Engineer: The target is a translation elongation factor-like protein, and the site is a patch of strands and loops. The binder is an antibody Fv, numbered sequentially along each chain.

Target: MANTKLGTITHYYDKIGVGVVDVLAPIKVGDKVKITGSNEFEQEITSMQIEHENIDTAKKGDQVGLKIDQSVKEGDELYKIK

Starting design: VH: QVQLQQSGADLVRPGASVKLSCTASGFTITKSFIHWVKQRPEQGLEWIGRIRPADGDTKYAPKFQDKATLTADTSSNTAYLQLSSLTSEDTAVYYCGRGGSMSSWGQGTTLTVSS VL: DIVMTQSQKLMSTSVGDRVSITCKASQIVGYDLAWYQQKPGQSPKPLIYLAFIRHTGVPDRFTGSGSGTDFTLTINNVQSDDLADYFCLQYHNKLKTFGAGTKLELK

Predicted structure:
């Protein structure tokens, strides 16, 4: 089965390691994800924010801030791996 | 253009309640958090609390826990601050704001509590 | 509660000067710090968020710096239009708190 596409990075704040993601499928804190595009790596989602407020679950249509473990660029994609 | 339009100035008696409104345009409040702030010249800016309109979740500063009630009507894209048991200490300007960093502010509502 | 201290209540300056307004948090707040400008009779105007990111439309002579507990708003080439009150806000934890403000006026 193909991994579910969770979202696309629309902006990246490299100084603080935060990616802004347009959510395409549900994301929960604790999910393991694969990021692809300019870089390829896996990470756990340890926190999410909507407009600088912490949330536990995001759904399609949300725009969230995620802590990103390695360098990424706008257009990179997130996939669920578990 | 993002805007937060607040209700007009209000004059109320001690002991009464008042409900202040904050209507958003240019964004949908169910995708955001709405914060409320009190300002008095001697006390500066005080955070009252915030609501997540999508599910009604609220958080309050302890000082306002028994004073303020935050609600929202998603169909009218409007958030509300209700203040109860009004005293002269509630005389202030009240602002609503968008998100944790308050990236947009309403124009403010002046509340005067007078006997 | 995280206390935000702006040690200067009033600062006098001249047009063209460089001014630094400081804000100190009683606990680590990371980058979760915003700056606002307020003129009499107006609502606060957002200047900076995430300690260093300018809001759209804010002139680049306004810069934010710092992280953790010590933050600075720097205004280069002060204009008469910059004379106002300046507040910091921490939004790191559940309880948001503001600094008491720094008033910037002409000498």
């Amino acid at each position: 089965m193909a991994n579910t596409k969770l979202g696309t990075i629309t902006h990246y704040y490299d100084k603080i390691g935060v990616g802004v993601v347009d959510v395409l499928a549900p994301i929960k804190v604790g999910d393991k994800v694969k990021i692809t595009g300019s870089n390829e790596f896996e990470q756990e989602i340890t926190s999410m924010q909507i407009e600088h407020e912490n949330i536990d679950t995001a759904k399609k249509g949300d725009q969230v801030g995620l802590k990103i473990d390695q360098s990424v660029k706008e257009g990179d994609e997130l996939y669920k791996i578990k | 253009q993002v805007q937060l339009q607040q209700s007009g100035a209000d004059l109320v008696r001690p002991g009464a309640s008042v409900k202040l409104s904050c209507t958003a345009s240019g964004f949908t409040i169910t995708k955001s958090f709405i914060h409320w702030v009190k300002q008095r010249p001697e006390q500066g800016l005080e955070w009252i609390g915030r609501i997540r309109p999508a599910d009604g979740d609220t958080k309050y500063a302890p000082k306002f826990q028994d004073k303020a009630t935050l609600t929202a009507d998603t169909s009218s894209n409007t958030a509300y601050l209700q203040l109860s048991s009004l005293t002269s200490e509630d005389t202030a300007v009240y602002y609503c704001g968008r998100g944790g960093s308050m990236s947009s502010w309403g124009q403010g509502t002046t509340l005067t509590v007078s006997s | 509660d995280i206390v935000m201290t702006q040690s200067q209540k009033l600062m006098s300056t001249s047009v063209g000067d460089r001014v630094s307004i400081t804000c100190k948090a009683s606990q680590i707040v990371g980058y979760d710090l915003a700056w606002y400008q307020q003129k009499p009779g107006q609502s606060p105007k957002p200047l900076i968020y995430l300690a260093f990111i300018r809001h759209t439309g804010v002139p680049d002579r306004f810069t934010g710096s710092g992280s953790g507990t010590d933050f600075t708003l720097t205004i280069n080439n002060v204009q008469s239009d910059d004379l106002a009150d300046y507040f910091c806000l921490q939004y790191h934890n559940k309880l948001k708190t503001f600094g008491a403000g720094t008033k910037l006026e002409l000498k």

How do they meet?

Analyst: Every structure and binding outcome here is computed, with nothing measured at the bench. Target E51 forms a salt bridge with heavy-chain R98, and target E53 pairs with heavy-chain R50 and light-chain K96. Both chains touch target H52, while the light chain covers target Y13, K15 and I16.

Engineer: What do heavy-chain A54R and D55N do in the first trial?

Analyst: Predicted binding is stronger, making this the incumbent, the design that mutations now build on. Neither CDR-H2 position had a steady contact. The arginine now forms a salt bridge with target D62, plausibly outweighing repulsion from nearby target K59. The asparagine remains unengaged.

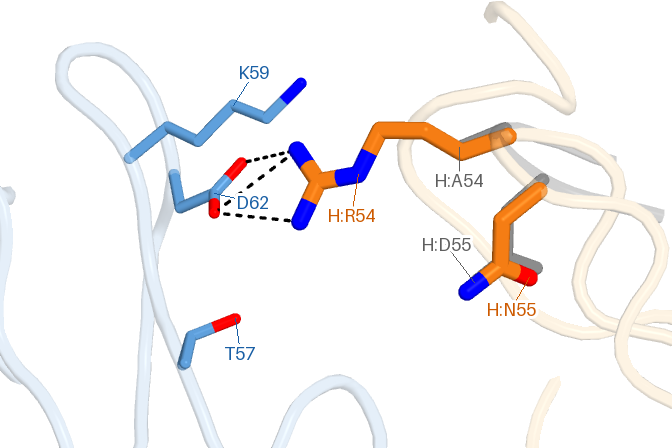
Heavy-chain A54R and D55N near target T57, K59 and D62, with old side chains gray, new ones orange and target residues blue. Here and below, any dashes link polar atoms that lie close in one sampled model; the description keeps to bonds found in a majority of the models.

Engineer: And heavy-chain R98K with light-chain Y31D?

Analyst: The pair is predicted to be deleterious. Lysine keeps the salt bridge to target E51, but the CDR-L1 aspartate gives up tyrosine's packing against target K15 and I16. Light-chain Y49 also leaves target H52, so lost packing may be responsible.

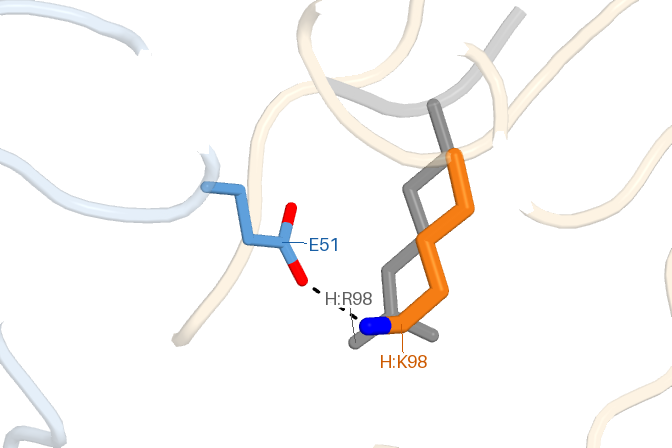
Heavy-chain R98K beside target E51.

Engineer: How about heavy-chain R52Y with light-chain F52L?

Analyst: Predicted binding is much weaker. Both heavy-chain residues merely graze the target. The leucine retains target I16 but loses K15, as does light-chain Y31, and heavy-chain F33 comes off target I50. This trial alone cannot apportion the damage.

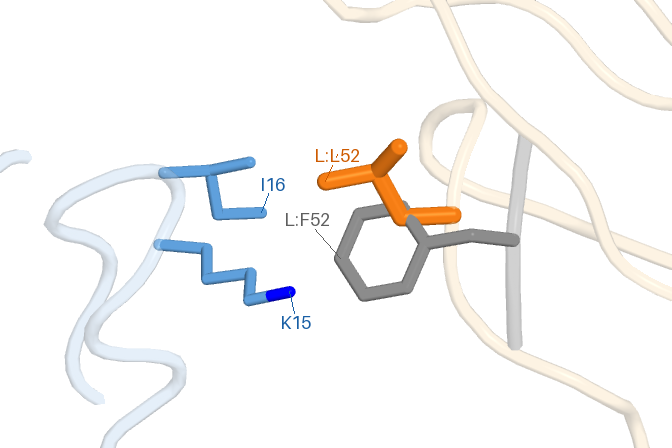
Light-chain F52L beside target K15 and I16.

Engineer: What happens with light-chain Y49I and L50H?

Analyst: The modelled interface deteriorates sharply. The framework tyrosine hydrogen-bonds to target Y13 and lies against target H52, which isoleucine scarcely reaches. The CDR-L2 histidine keeps target I16 but also loses H52, probably leaving that ring poorly covered.

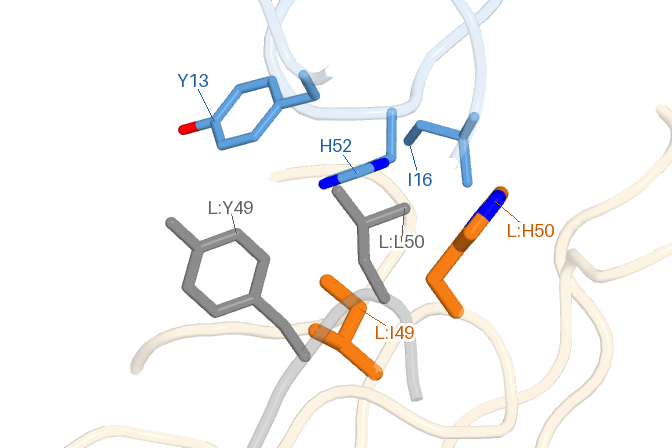
Light-chain Y49I and L50H with target Y13, I16 and H52.

Engineer: And heavy-chain R52V with light-chain Y49S?

Analyst: Predicted binding is greatly reduced. The antibody cannot be placed reliably on the target, so no new contacts are available to explain the result.

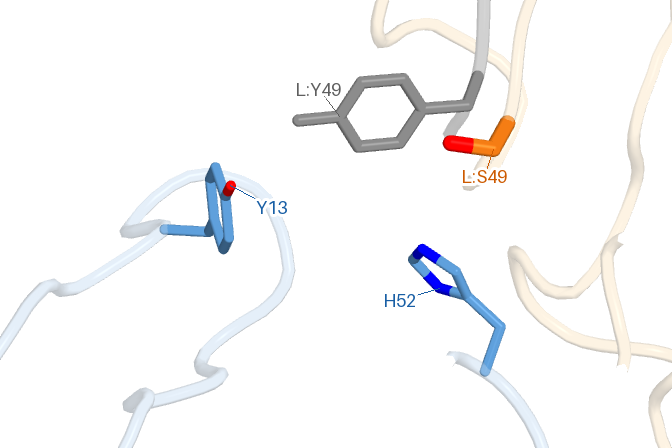
Light-chain Y49S with target Y13 and H52.

Engineer: What about light-chain F52L and L95V?

Analyst: The modelled interface improves, and both mutations join the incumbent. Leucine again keeps target I16 and loses K15, while the CDR-L3 position has no steady contact before or after. Some packing shifts elsewhere, and hydrogen bonds appear from heavy-chain S101 to target H52 and from light-chain D32 to target Q49, which may explain the gain. In hindsight, heavy-chain R52Y looks the likelier culprit in the third trial.

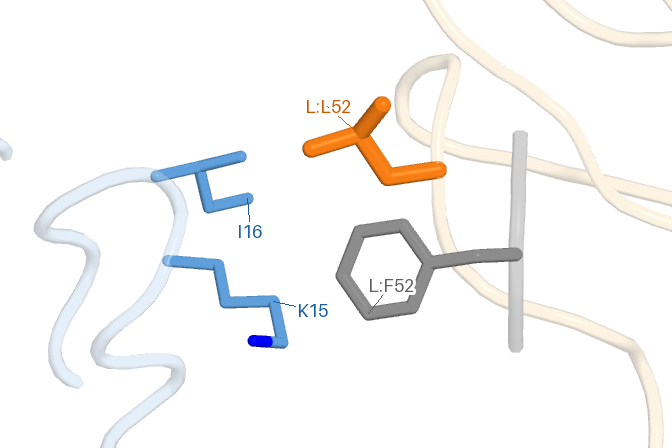
Light-chain F52L near target K15 and I16.

Engineer: How do heavy-chain F33V and light-chain D32N fare?

Analyst: They are predicted to be strongly deleterious. In CDR-H1, phenylalanine spans target I50 and E53, whereas the smaller valine reaches only E53. The asparagine loses aspartate's hydrogen bonds to target Q49 and N54. Either loss could matter.

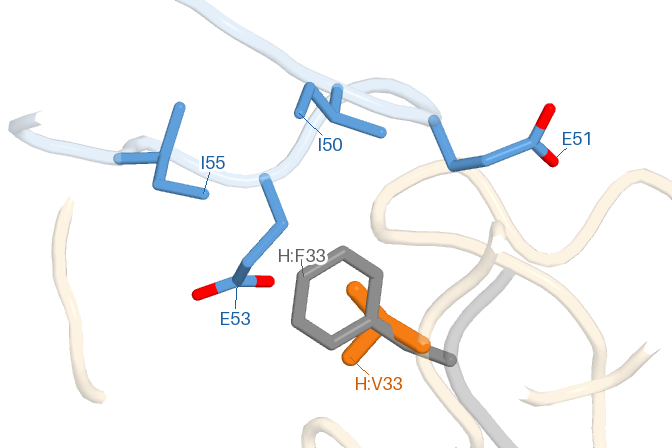
Heavy-chain F33V among target I50, E51, E53 and I55.

Engineer: And heavy-chain G100L with light-chain Y49V?

Analyst: Predicted binding is far weaker. The CDR-H3 glycine's backbone hydrogen bond to target E51 disappears, perhaps because a side chain alters the loop's fit. Valine also loses tyrosine's contacts with target Y13 and H52.

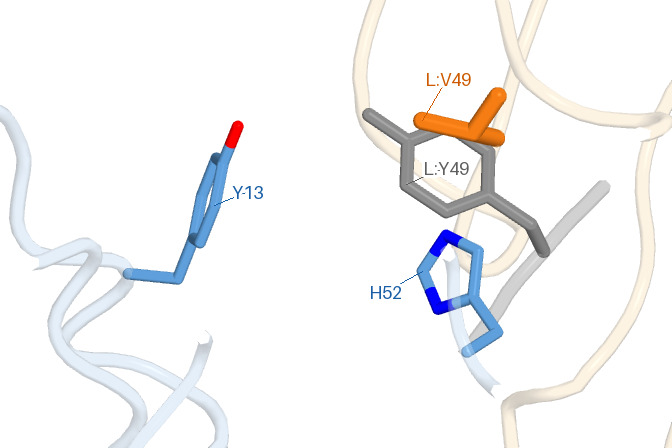
Light-chain Y49V near target Y13 and H52.

Engineer: What comes of heavy-chain S32K with light-chain Y91T?

Analyst: The modelled interface deteriorates markedly. Lysine trades serine's hydrogen bond and packing at target E51 for a salt bridge, and threonine still touches target H52. However, the hydrogen bonds gained in the sixth trial vanish, suggesting that a new charge pair need not repay disruption around it.

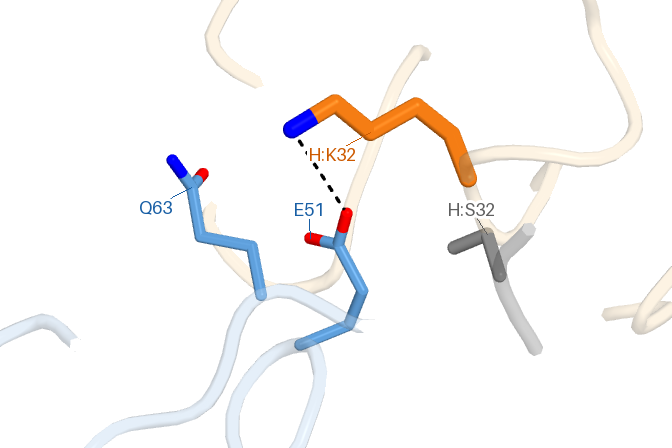
Heavy-chain S32K with target E51 and Q63.

Engineer: What about heavy-chain F33H and H35N?

Analyst: Predicted binding is reduced. Asparagine preserves the hydrogen bond to target E53, but the new histidine loses target I50. A polar ring probably suits that hydrophobic side chain less well than phenylalanine does.

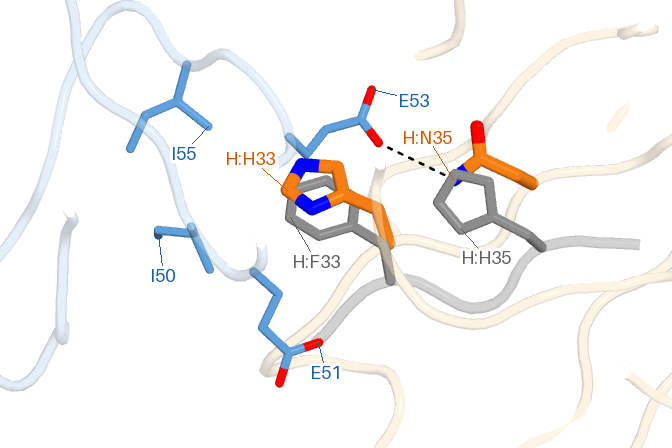
Heavy-chain F33H and H35N with target I50, E51, E53 and I55.

Engineer: And heavy-chain R54N with S101E?

Analyst: This combination is predicted to be highly deleterious. Asparagine loses the salt bridge to target D62, and glutamate touches target H52 without serine's hydrogen bond. Both make the binder more negative, which likely suits this acidic site poorly.

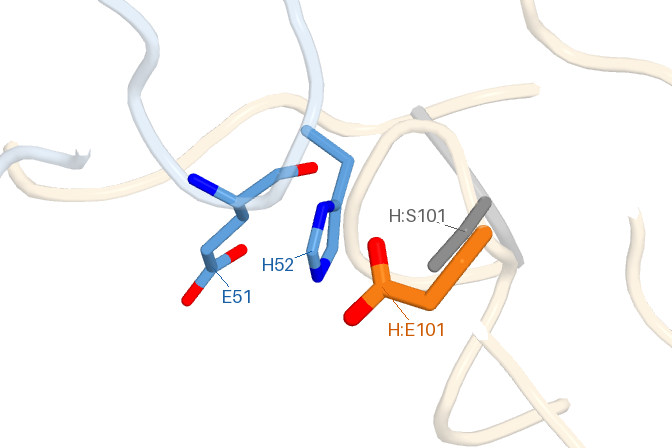
Heavy-chain S101E beside target E51 and H52.

Engineer: How does heavy-chain R98Y do alongside light-chain I53L?

Analyst: Predicted binding is much weaker. Leucine keeps the packing against target Y13. Tyrosine replaces the salt bridge to target E51 with a hydrogen bond and packing, and heavy-chain S32 loses its own bond there. That carboxylate appears to prefer a positive partner at this position.

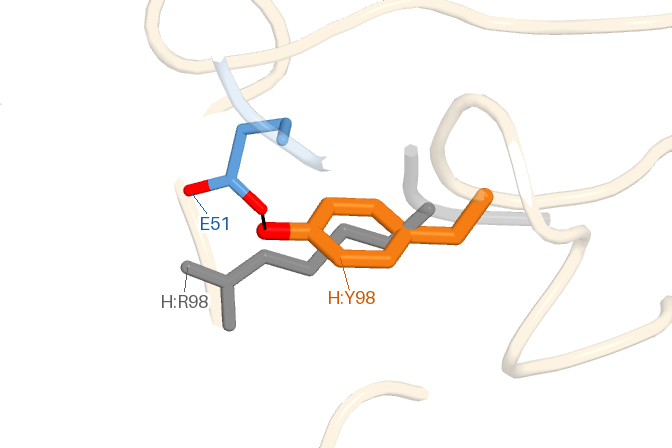
Heavy-chain R98Y beside target E51.

Engineer: And heavy-chain F33Y with light-chain K96Y?

Analyst: The modelled interface deteriorates severely. The heavy-chain tyrosine still covers target I50 and E53, but the light-chain tyrosine offers E53 a hydrogen bond in place of a salt bridge. Heavy-chain H35 also loses its bond to that glutamate, so poorer charge compensation is a plausible cause.

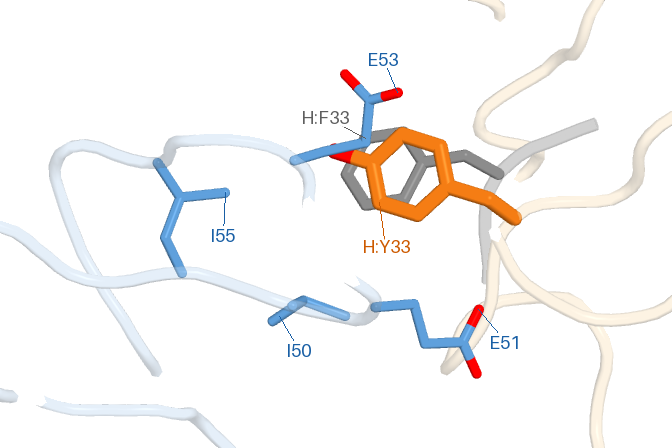
Heavy-chain F33Y among target I50, E51, E53 and I55.

Engineer: What do light-chain L50W and L52M do?

Analyst: They are predicted to be beneficial, and both enter the incumbent. Each leucine touched only target I16. Tryptophan spreads across target Y13, I16, V18 and H52 and hydrogen-bonds to Q49, while methionine reaches target K15 as well as I16. The broad indole, with its NH donor, seems well matched to this largely hydrophobic patch.

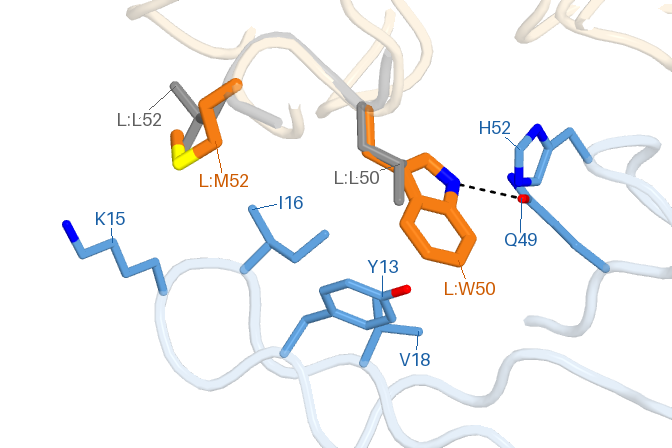
Light-chain L50W and L52M with target Y13, K15, I16, V18, Q49 and H52.

Engineer: How about heavy-chain H35K and R54G?

Analyst: Predicted binding is weaker. Lysine turns the hydrogen bond to target E53 into a salt bridge, but glycine abandons target K59 and D62. Since target E53 already has positive partners, another may add too little to compensate.

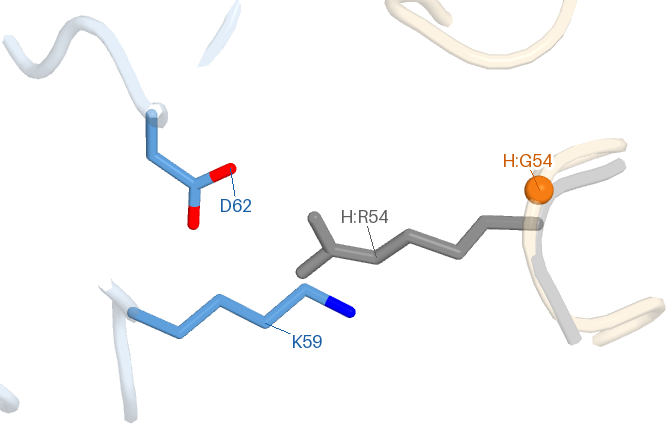
Heavy-chain R54G near target K59 and D62.

Engineer: And heavy-chain S32H with R50N?

Analyst: Predicted binding is sharply reduced. Histidine preserves serine's contacts with target E51, but asparagine exchanges the salt bridge to target E53 for a hydrogen bond. Bonds from heavy-chain H35 to target E53 and light-chain D32 to target N54 also go. Losing a positive partner again looks costly.

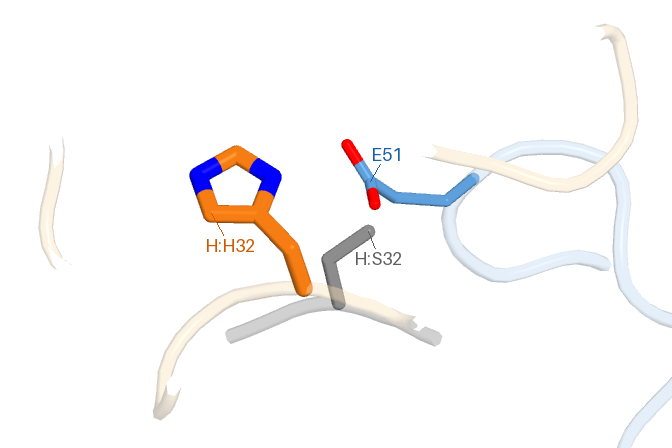
Heavy-chain S32H beside target E51.

Engineer: What happens with heavy-chain M102L and light-chain W50L?

Analyst: The modelled interface deteriorates greatly. Neither heavy-chain residue has a steady contact, while the light-chain leucine shrinks tryptophan's footprint to target I16 alone. This supports a major role for the indole, though an indirect heavy-chain effect remains possible.

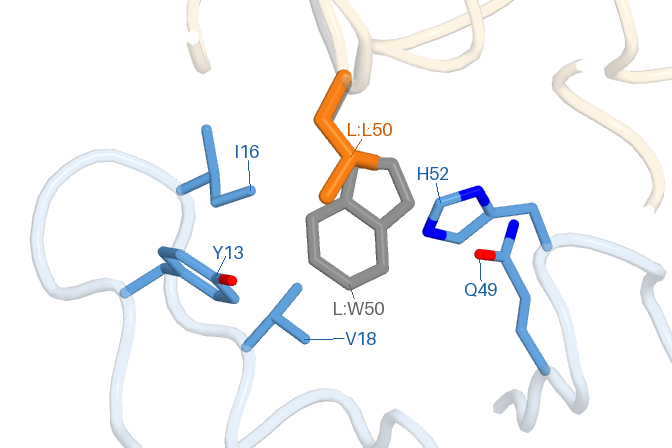
Light-chain W50L with target Y13, I16, V18, Q49 and H52.

Engineer: Which design is best overall?

Analyst: The incumbent carrying heavy-chain A54R and D55N with light-chain L50W, F52M and L95V. Its predicted binding is far stronger than the starting design's, and its interface is modelled with confidence.

Final design: VH: QVQLQQSGADLVRPGASVKLSCTASGFTITKSFIHWVKQRPEQGLEWIGRIRPRNGDTKYAPKFQDKATLTADTSSNTAYLQLSSLTSEDTAVYYCGRGGSMSSWGQGTTLTVSS VL: DIVMTQSQKLMSTSVGDRVSITCKASQIVGYDLAWYQQKPGQSPKPLIYWAMIRHTGVPDRFTGSGSGTDFTLTINNVQSDDLADYFCLQYHNKVKTFGAGTKLELK

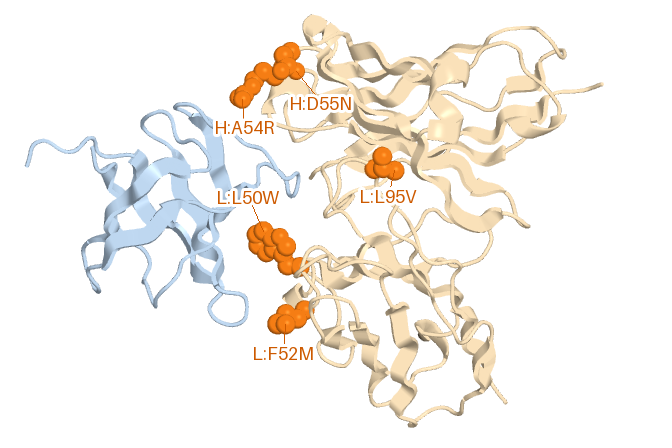
The final complex, with the target pale blue, the binder pale orange and side chains that differ from the start as orange spheres.

Engineer: So what does this target want from a binder?

Analyst: The predictions favor positive partners for its acids: heavy-chain R98 for target E51, heavy-chain R50 and light-chain K96 for target E53, and heavy-chain R54 for target D62. They favor aromatic cover from heavy-chain F33 on target I50, and from light-chain Y31, Y49 and W50 across target Y13, I16 and H52. Hydrogen bonds come from the small heavy-chain S32, G100 and S101, along with heavy-chain H35 and light-chain D32.

Because mutations come in pairs, each preference is an inference. On that evidence, the predictions disfavor shrinking those aromatics, neutralizing those positive charges, or putting bulk or negative charge at heavy-chain G100 and S101.